# Side-chain changes in a minibinder against a Fido domain-containing protein

A binder for this site must cover exposed methionine and aromatic side chains while accommodating the charged and polar groups that lie among them. Burying the nonpolar surface is favorable, but taking water away from its polar neighbors carries a cost. The site belongs to a Fido domain-containing protein from Bacilli, and the sequence used here may represent only one domain.

Target sequence: MSIYYLTVEDISKMNAFQITNYSPEEQMGIKDLTALEMAVHQPSQNIFNQELYPAMEEKAAILMINIVKRHPFFNANKRTAIMAIDSFLQFNGYEVQFELEEGIQLVIDIATYETDDFENLKGHVSKVIKSKIIK

The binder has 68 residues and meets the target with two helices.

Starting sequence: SEYERLRRKFLKLKRKYLAQQEKVDRANAGDASDEERERLAARLAELFEEFLDALMPYFNAGREEYLQ

Backbone model:
Amino acid sequence: MSIYYLTVEDISKMNAFQITNYSPEEQMGIKDLTALEMAVHQPSQNIFNQELYPAMEEKAAILMINIVKRHPFFNANKRTAIMAIDSFLQFNGYEVQFELEEGIQLVIDIATYETDDFENLKGHVSKVIKSKIIK
Amino acid sequence: SEYERLRRKFLKLKRKYLAQQEKVDRANAGDASDEERERLAARLAELFEEFLDALMPYFNAGREEYLQ
């Protein structure tokens, strides 16, 4: 079965939804289109005909990390990131069972990560996501 | 309850979307005509929008505290 990857349009719709329903006074929309394009394309990247992120939880992790770290939207980047990985997994046939505290904690872990050890951050986020999804 | 209504709508559209995605995948892998592939893809696009529209309010209803 093929994997559906979210597009710039999909994630932008999620950002608009989060602003409209929770913070309508905040500016909605894309602040950095290049950052958003990088975020949506990285989960499907290949190098030497091998997927860079082969597991679904890794794909979700890299998507979440890029949105939280790169801030492609003016506002609601964190809320948008959580909805985006939930949507990505749901569109690909998974159930997502994040407890409230776990989703918030993932965002905090990503936002406060200070090291160049990207593989460690990705590994941590992937492990948490894997523990909360069912096919 | 409103949460249960949103959940039922979400699950129904999720099932419809995933079933249509499988039809598109089979058509692309097989010998379906260009007309049949176009029809299936158009249906998939329609179901995608309905599914996303159902997912967003359901997501917020179940996870409101994440968003504070």
């Amino acid at each position: 079965m093929s994997i559906y990857y979210l597009t710039v349009e999909d994630i932008s719709k999620m950002n608009a939804f989060q602003i409209t329903n929770y913070s309508p006074e905040e500016q909605m929309g894309i602040k950095d289109l290049t950052a958003l394009e990088m975020a949506v394309h990285q989960p499907s990247q290949n190098i030497f005909n091998q997927e860079l992120y082969p597991a679904m939880e890794e794909k979700a992790a890299i998507l979440m990390i890029n949105i939280v770290k790169r801030h492609p939207f003016f506002n609601a980047n964190k809320r948008t990131a959580i909805m985006a990985i939930d949507s990505f997994l749901q569109f690909n046939g998974y159930e997502v069972q994040f407890e409230l505290e776990e989703g918030i904690q993932l965002v905090i872990d990503i936002a406060t990560y200070e090291t160049d050890d990207f593989e460690n951050l990705k590994g941590h986020v992937s492990k948490v996501i894997k523990s909360k999804i069912i096919k | 309850s409103e949460y249960e209504r949103l959940r039922r709508k979400f699950l129904k559209l999720k099932r419809k979307y995933l079933a249509q995605q499988e039809k598109v995948d089979r058509a692309n892998a097989g010998d379906a005509s260009d007309e049949e592939r176009e029809r299936l893809a158009a249906r998939l696009a329609e179901l995608f929008e309905e599914f996303l529209d159902a997912l967003m309010p359901y997501f917020n209803a179940g996870r409101e505290e994440y968003l504070q």

All structures and outcomes described here are predictions from a model, and none has been checked by experiment. Each mutant is built from, and compared with, the best design so far, called the incumbent. Mutations are always in the binder.

## 1. K14R

K14R ranks about level with the starting design, which remains the incumbent. The lysine, on helix 1, hydrogen-bonds to target Q90 and the backbone of Y94. Arginine keeps these bonds and also reaches the backbone of target G93, while binder D25 gains contact with target M1. The additions bring no evident benefit.

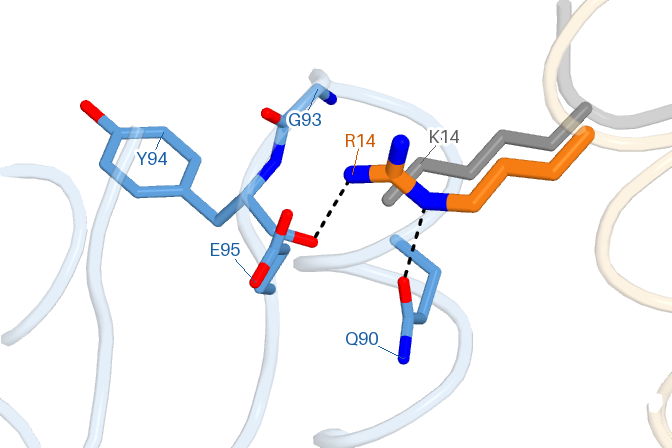
K14R is shown with the old side chain in gray, the new one in orange, and target Q90, G93, Y94 and E95 in blue. Here and below, any dashes link polar atoms that lie close in one sampled model; the discussion ignores those that don't recur across predictions.

## 2. F59L

With F59L, computed binding goes down, so the phenylalanine stays. Its ring extends from helix 2 onto target I82, M83 and D86, whereas the leucine mutant cannot be placed reliably. Leucine is also hydrophobic, which suggests that this patch needs the size or flat shape of the ring.

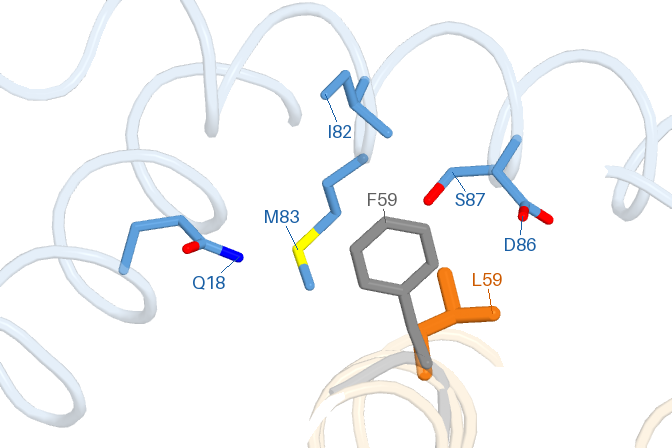
F59L is shown with target Q18, I82, M83, D86 and S87.

## 3. Y66F

Y66F ranks worse and is dropped. Near the end of helix 2, the tyrosine lies against target I82, L100, G103 and I104 and hydrogen-bonds to the backbone of E99 and L100. Phenylalanine lacks only the hydroxyl, so lost hydrogen bonding is a plausible cause, although the mutant's placement is too uncertain to confirm it.

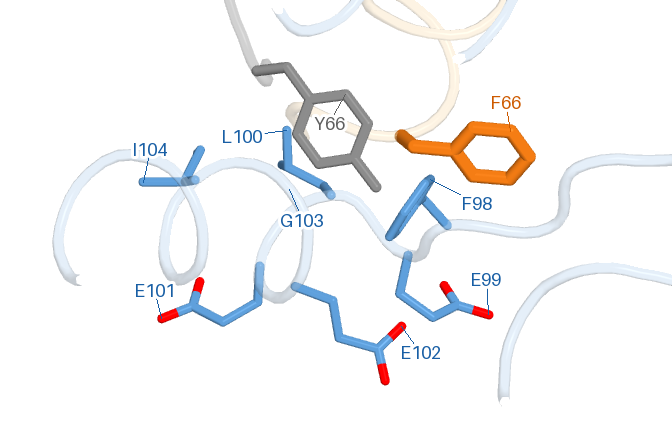
Y66F is laid onto the earlier design's pose, beside target residues F98 through I104.

## 4. E65I

E65I leaves computed binding essentially unchanged and is not kept. The glutamate on helix 2 touches target L100, while isoleucine makes no consistent contact with the target. The original contact therefore appears to contribute little.

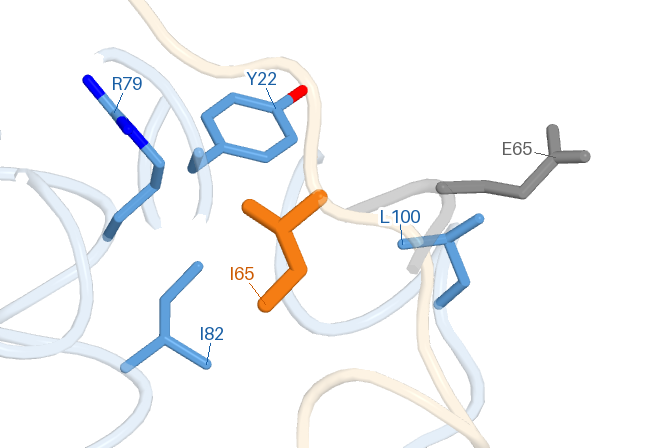
E65I appears with target Y22, R79, I82 and L100.

## 5. Q21D

By the model, Q21D is about as likely to bind as the incumbent, which stays in place. The glutamine on helix 1 only grazes target S2, Y4 and F91, and the shorter, charged aspartate has no lasting contact. There is probably little here to lose.

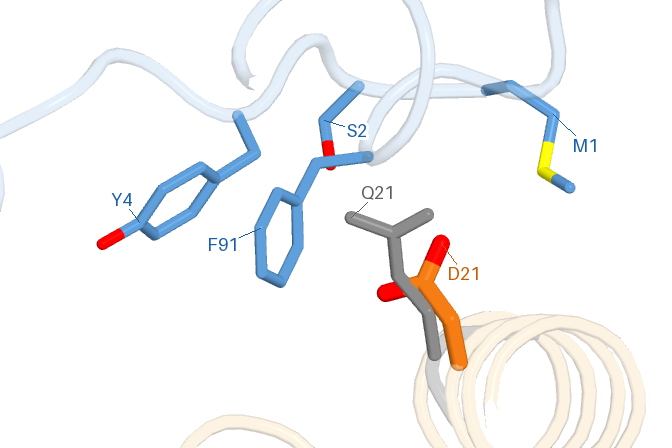
Q21D is drawn with target M1, S2, Y4 and F91.

## 6. L55F

L55F ranks better and becomes the incumbent. Leucine at this helix 2 position meets target S87 and Q90. Phenylalanine keeps S87 and exchanges Q90 for M83 and D86, and binder D25 picks up target M1. The larger ring probably covers this target helix more fully, next to the surface already occupied by binder F59.

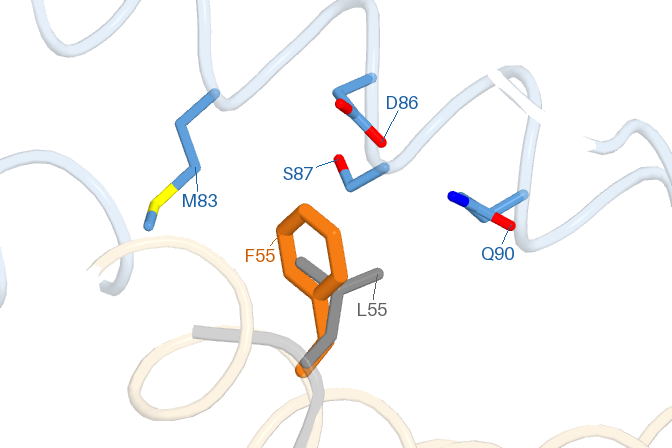
L55F is shown with target M83, D86, S87 and Q90.

## 7. K14V

Computed binding falls sharply with K14V, and lysine is retained. The short, nonpolar valine side chain cannot reproduce the hydrogen bonds to target Q90 and the Y94 backbone. The model finds no dependable arrangement for this mutant, consistent with the loss of a polar anchor on helix 1.

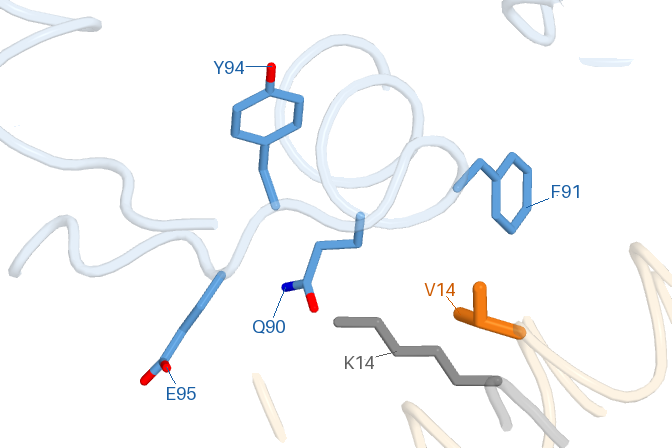
K14V appears with target Q90, F91, Y94 and E95.

## 8. F59I

F59I ranks far worse and is discarded. The incumbent's ring covers target I82, M83 and D86, but the isoleucine mutant has no well-defined position on the target. Both aliphatic replacements thus point to a need for the aromatic ring. Isoleucine also branches close to the backbone, which may suit the helix poorly.

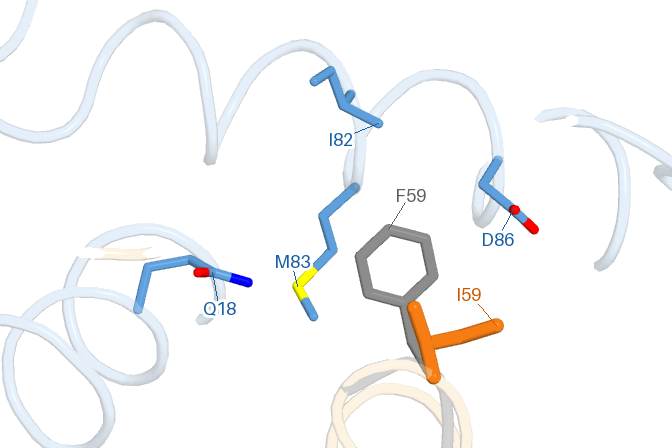
F59I is laid onto the earlier design's pose, with target Q18, I82, M83 and D86.

## 9. L52F

L52F makes the design far more likely to bind, by the model, and joins L55F in the incumbent. Leucine on helix 2 contacts target K13, M14 and F91; phenylalanine keeps these and extends to D10. The ring plausibly fills the space between methionine, aromatic ring and lysine chain more completely.

Other contacts shift too. Binder K14, F55 and Y66 gain target G93, F91 and E99, respectively. Binder F48 loses target D10, binder F51 loses target Q90, and the salt bridge from binder D53 to target K13 disappears, so these seem dispensable in this setting.

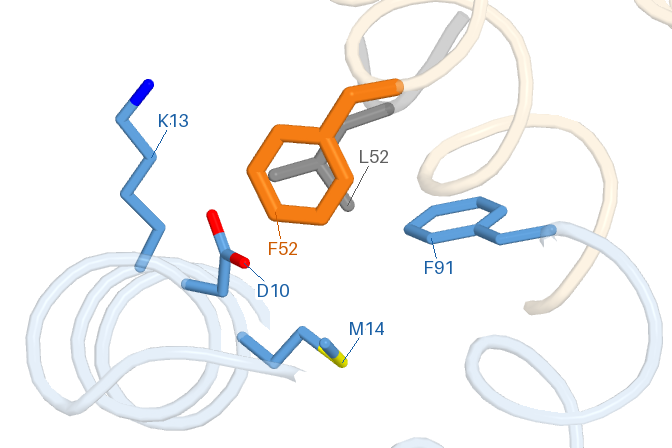
L52F is drawn with target D10, K13, M14 and F91.

## 10. N60I

The ranking holds roughly steady with N60I, so the incumbent stands. Asparagine on helix 2 touches target F17 and hydrogen-bonds to Q18. Isoleucine gives up that bond and rests against F17 and Y22, while binder Y66 loses contact with target E99. Nonpolar contact may offset the missing bond.

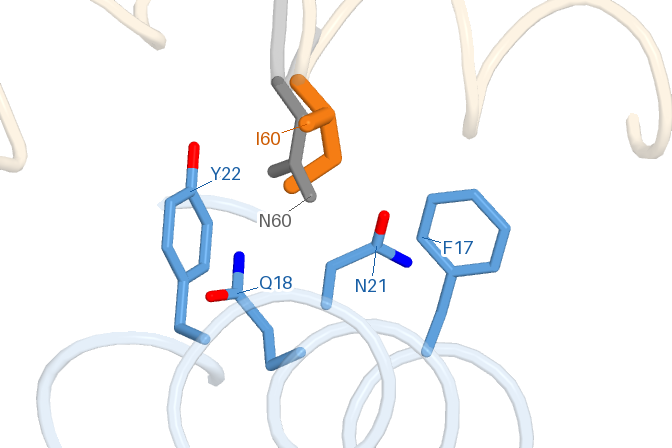
N60I is shown with target F17, Q18, N21 and Y22.

## 11. R63M

R63M has no clear effect on computed binding and is not carried forward. In this background, arginine and methionine both reach from helix 2 to target L100, a contact that needs no charge. Binder Y66 gains packing and a hydrogen bond with target E101, without apparent advantage.

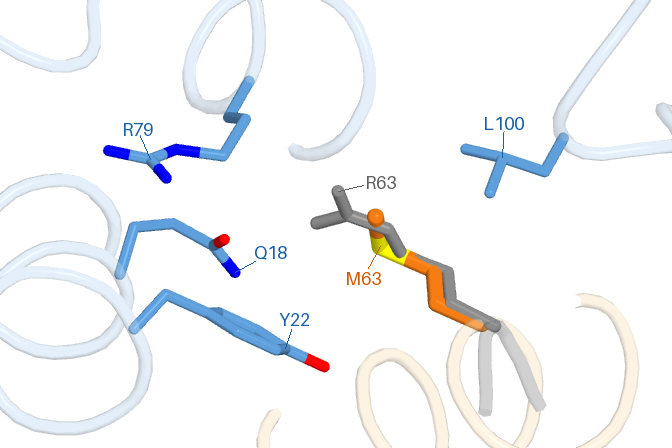
R63M appears with target Q18, Y22, R79 and L100.

## 12. K14R

On the L52F/L55F incumbent, K14R ranks far worse and is rejected. Arginine preserves lysine's hydrogen bonds to target Q90 and the Y94 backbone, still touches G93, and adds bonds to the Q90 and G93 backbones, although packing against Q90 is lost. These contacts do not explain so large a drop. The same mutation is neutral in the starting design, so its effect appears to depend on the surrounding sequence.

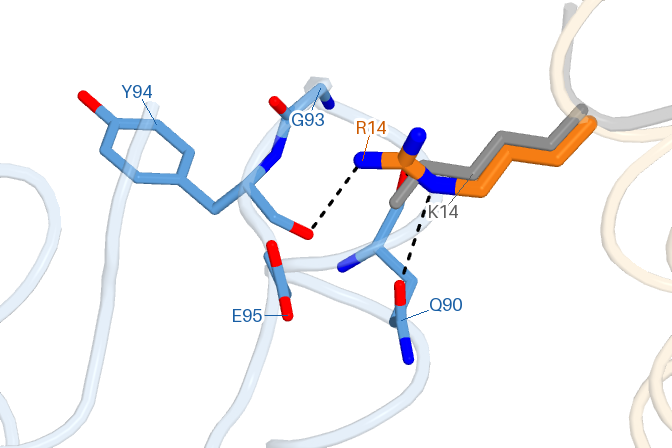
K14R is drawn with target Q90, G93, Y94 and E95.

## 13. F51A

Computed binding goes up with F51A, giving a new incumbent, F51A/L52F/L55F. Alanine on helix 2 still touches target F91, as the phenylalanine does. Binder F10 and Y17 now meet F91 too, and binder F48 regains target D10, while binder K14 loses target G93. Removing a bulky ring may relieve crowding and let the neighboring aromatics settle around F91.

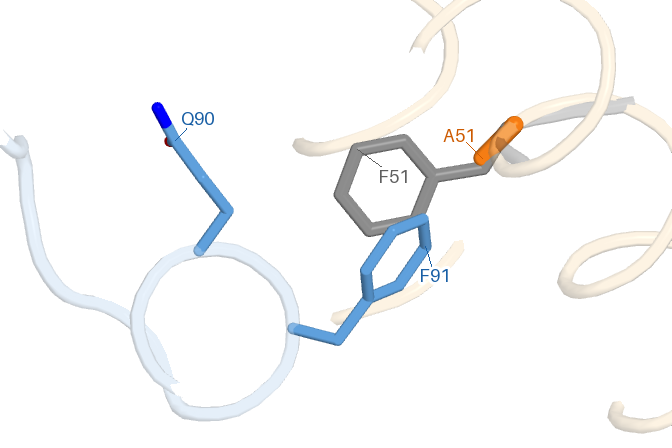
F51A is shown with target Q90 and F91.

## 14. F10L

F10L is far less likely to bind, by the model, and is set aside. The phenylalanine on helix 1 lies against target Q90 and F91, whereas leucine maintains no contact with the target. The smaller side chain apparently cannot span the gap.

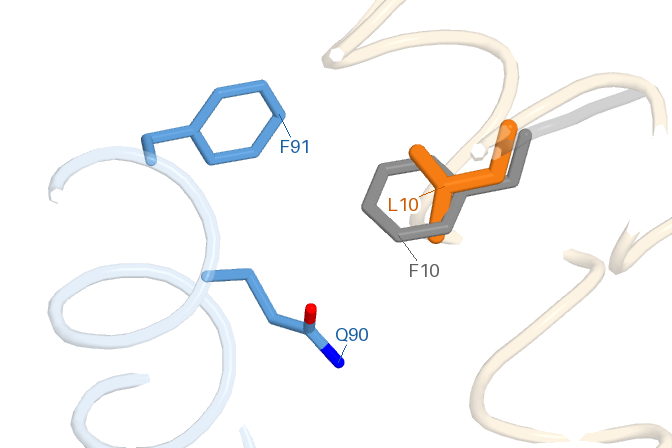
F10L appears with target Q90 and F91.

## 15. F48M

F48M ranks worse, leaving the incumbent in place. The ring on helix 2 contacts target Y4, D10 and F91; methionine keeps the aromatic partners but loses D10. A narrow, flexible chain probably covers this surface less well than a broad, rigid ring.

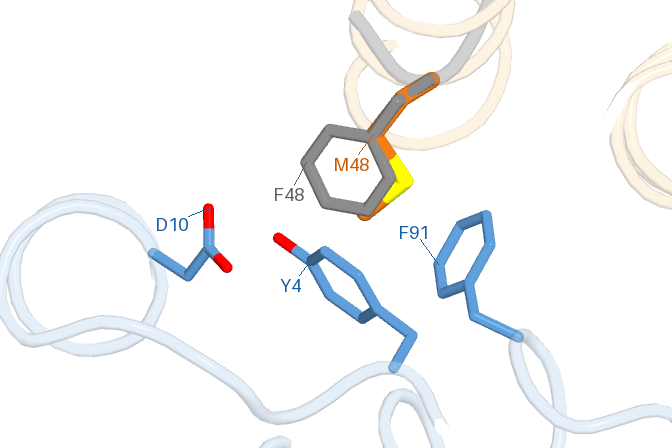
F48M is drawn with target Y4, D10 and F91.

## 16. R63E

Reversing the charge with R63E leaves the ranking about the same, and arginine stays. In the current incumbent it forms a salt bridge with target D86 and touches L100. Glutamate keeps L100 and hydrogen-bonds to target Y22 instead. Together with R63M, this suggests that charge matters little here.

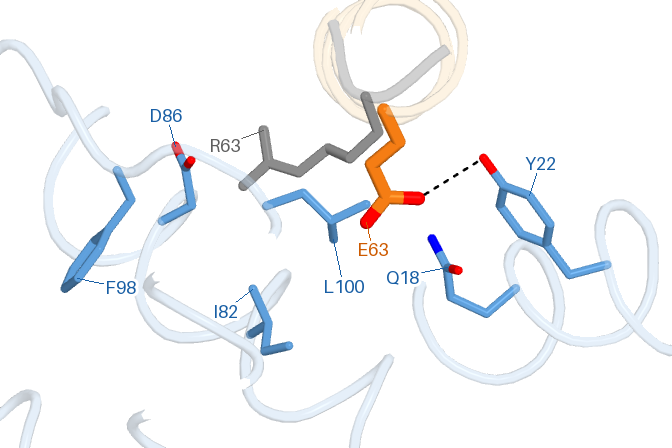
R63E is shown with target Q18, Y22, I82, D86, F98 and L100.

## 17. F52Y

F52Y lowers computed binding and is not adopted. Tyrosine retains the contacts with target D10, K13, M14 and F91 and adds a hydrogen bond to the D10 backbone, but binder M56 loses target M14. The cost of burying the hydroxyl, or of disturbing nearby packing, may outweigh the new bond.

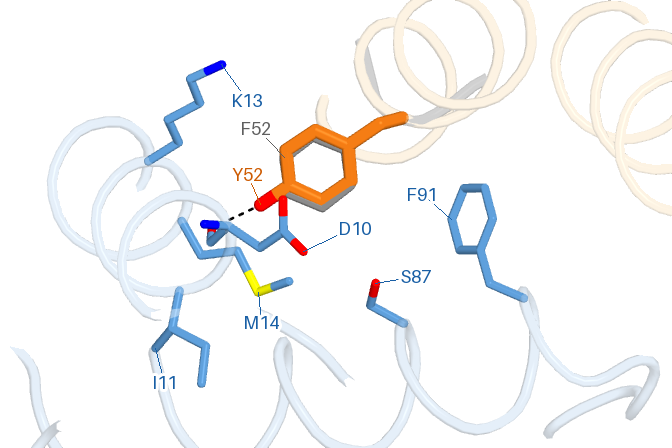
F52Y appears with target D10, I11, K13, M14, S87 and F91.

## The resulting design and the target's preferences

The best design overall is F51A/L52F/L55F. It ranks far better than the start, and its interface is predicted with confidence.

Final sequence: SEYERLRRKFLKLKRKYLAQQEKVDRANAGDASDEERERLAARLAELFEEAFDAFMPYFNAGREEYLQ

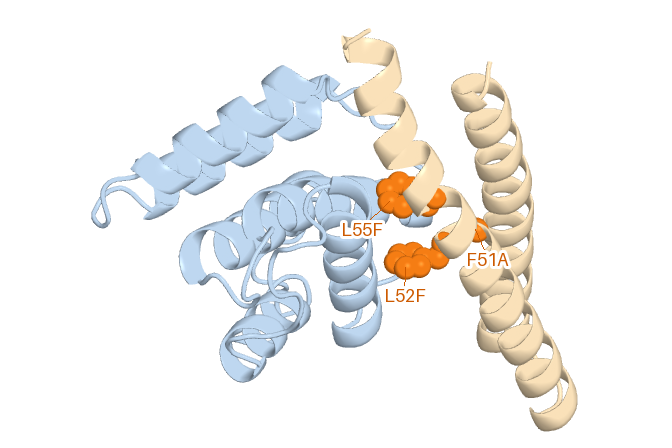
The whole final complex is shown with the target in pale blue, the binder in pale orange, and the side chains that differ from the start as orange spheres.

The predictions favor a broad aromatic face on the binder. Phenylalanines at positions 10, 48, 52 and 55 gather around target F91, while those at 55 and 59 cover target M83 and D86. With these rings in place, a small residue is preferred at binder position 51. Lysine at binder position 14 supplies the favored polar anchor to target Q90 and the Y94 backbone. Tyrosine is preferred to phenylalanine at binder position 66 in the starting design, although it is not among the final interface contacts.

Binder positions 21, 60, 63 and 65 tolerate the replacements tried, without gain. The predictions argue against exchanging the rings at 10, 48 or 59 for aliphatic chains, adding a hydroxyl at 52, or replacing K14 with valine or, once F52 and F55 are present, arginine. Overall, they favor well-fitted phenylalanine rings with room to settle over additional hydrogen bonds.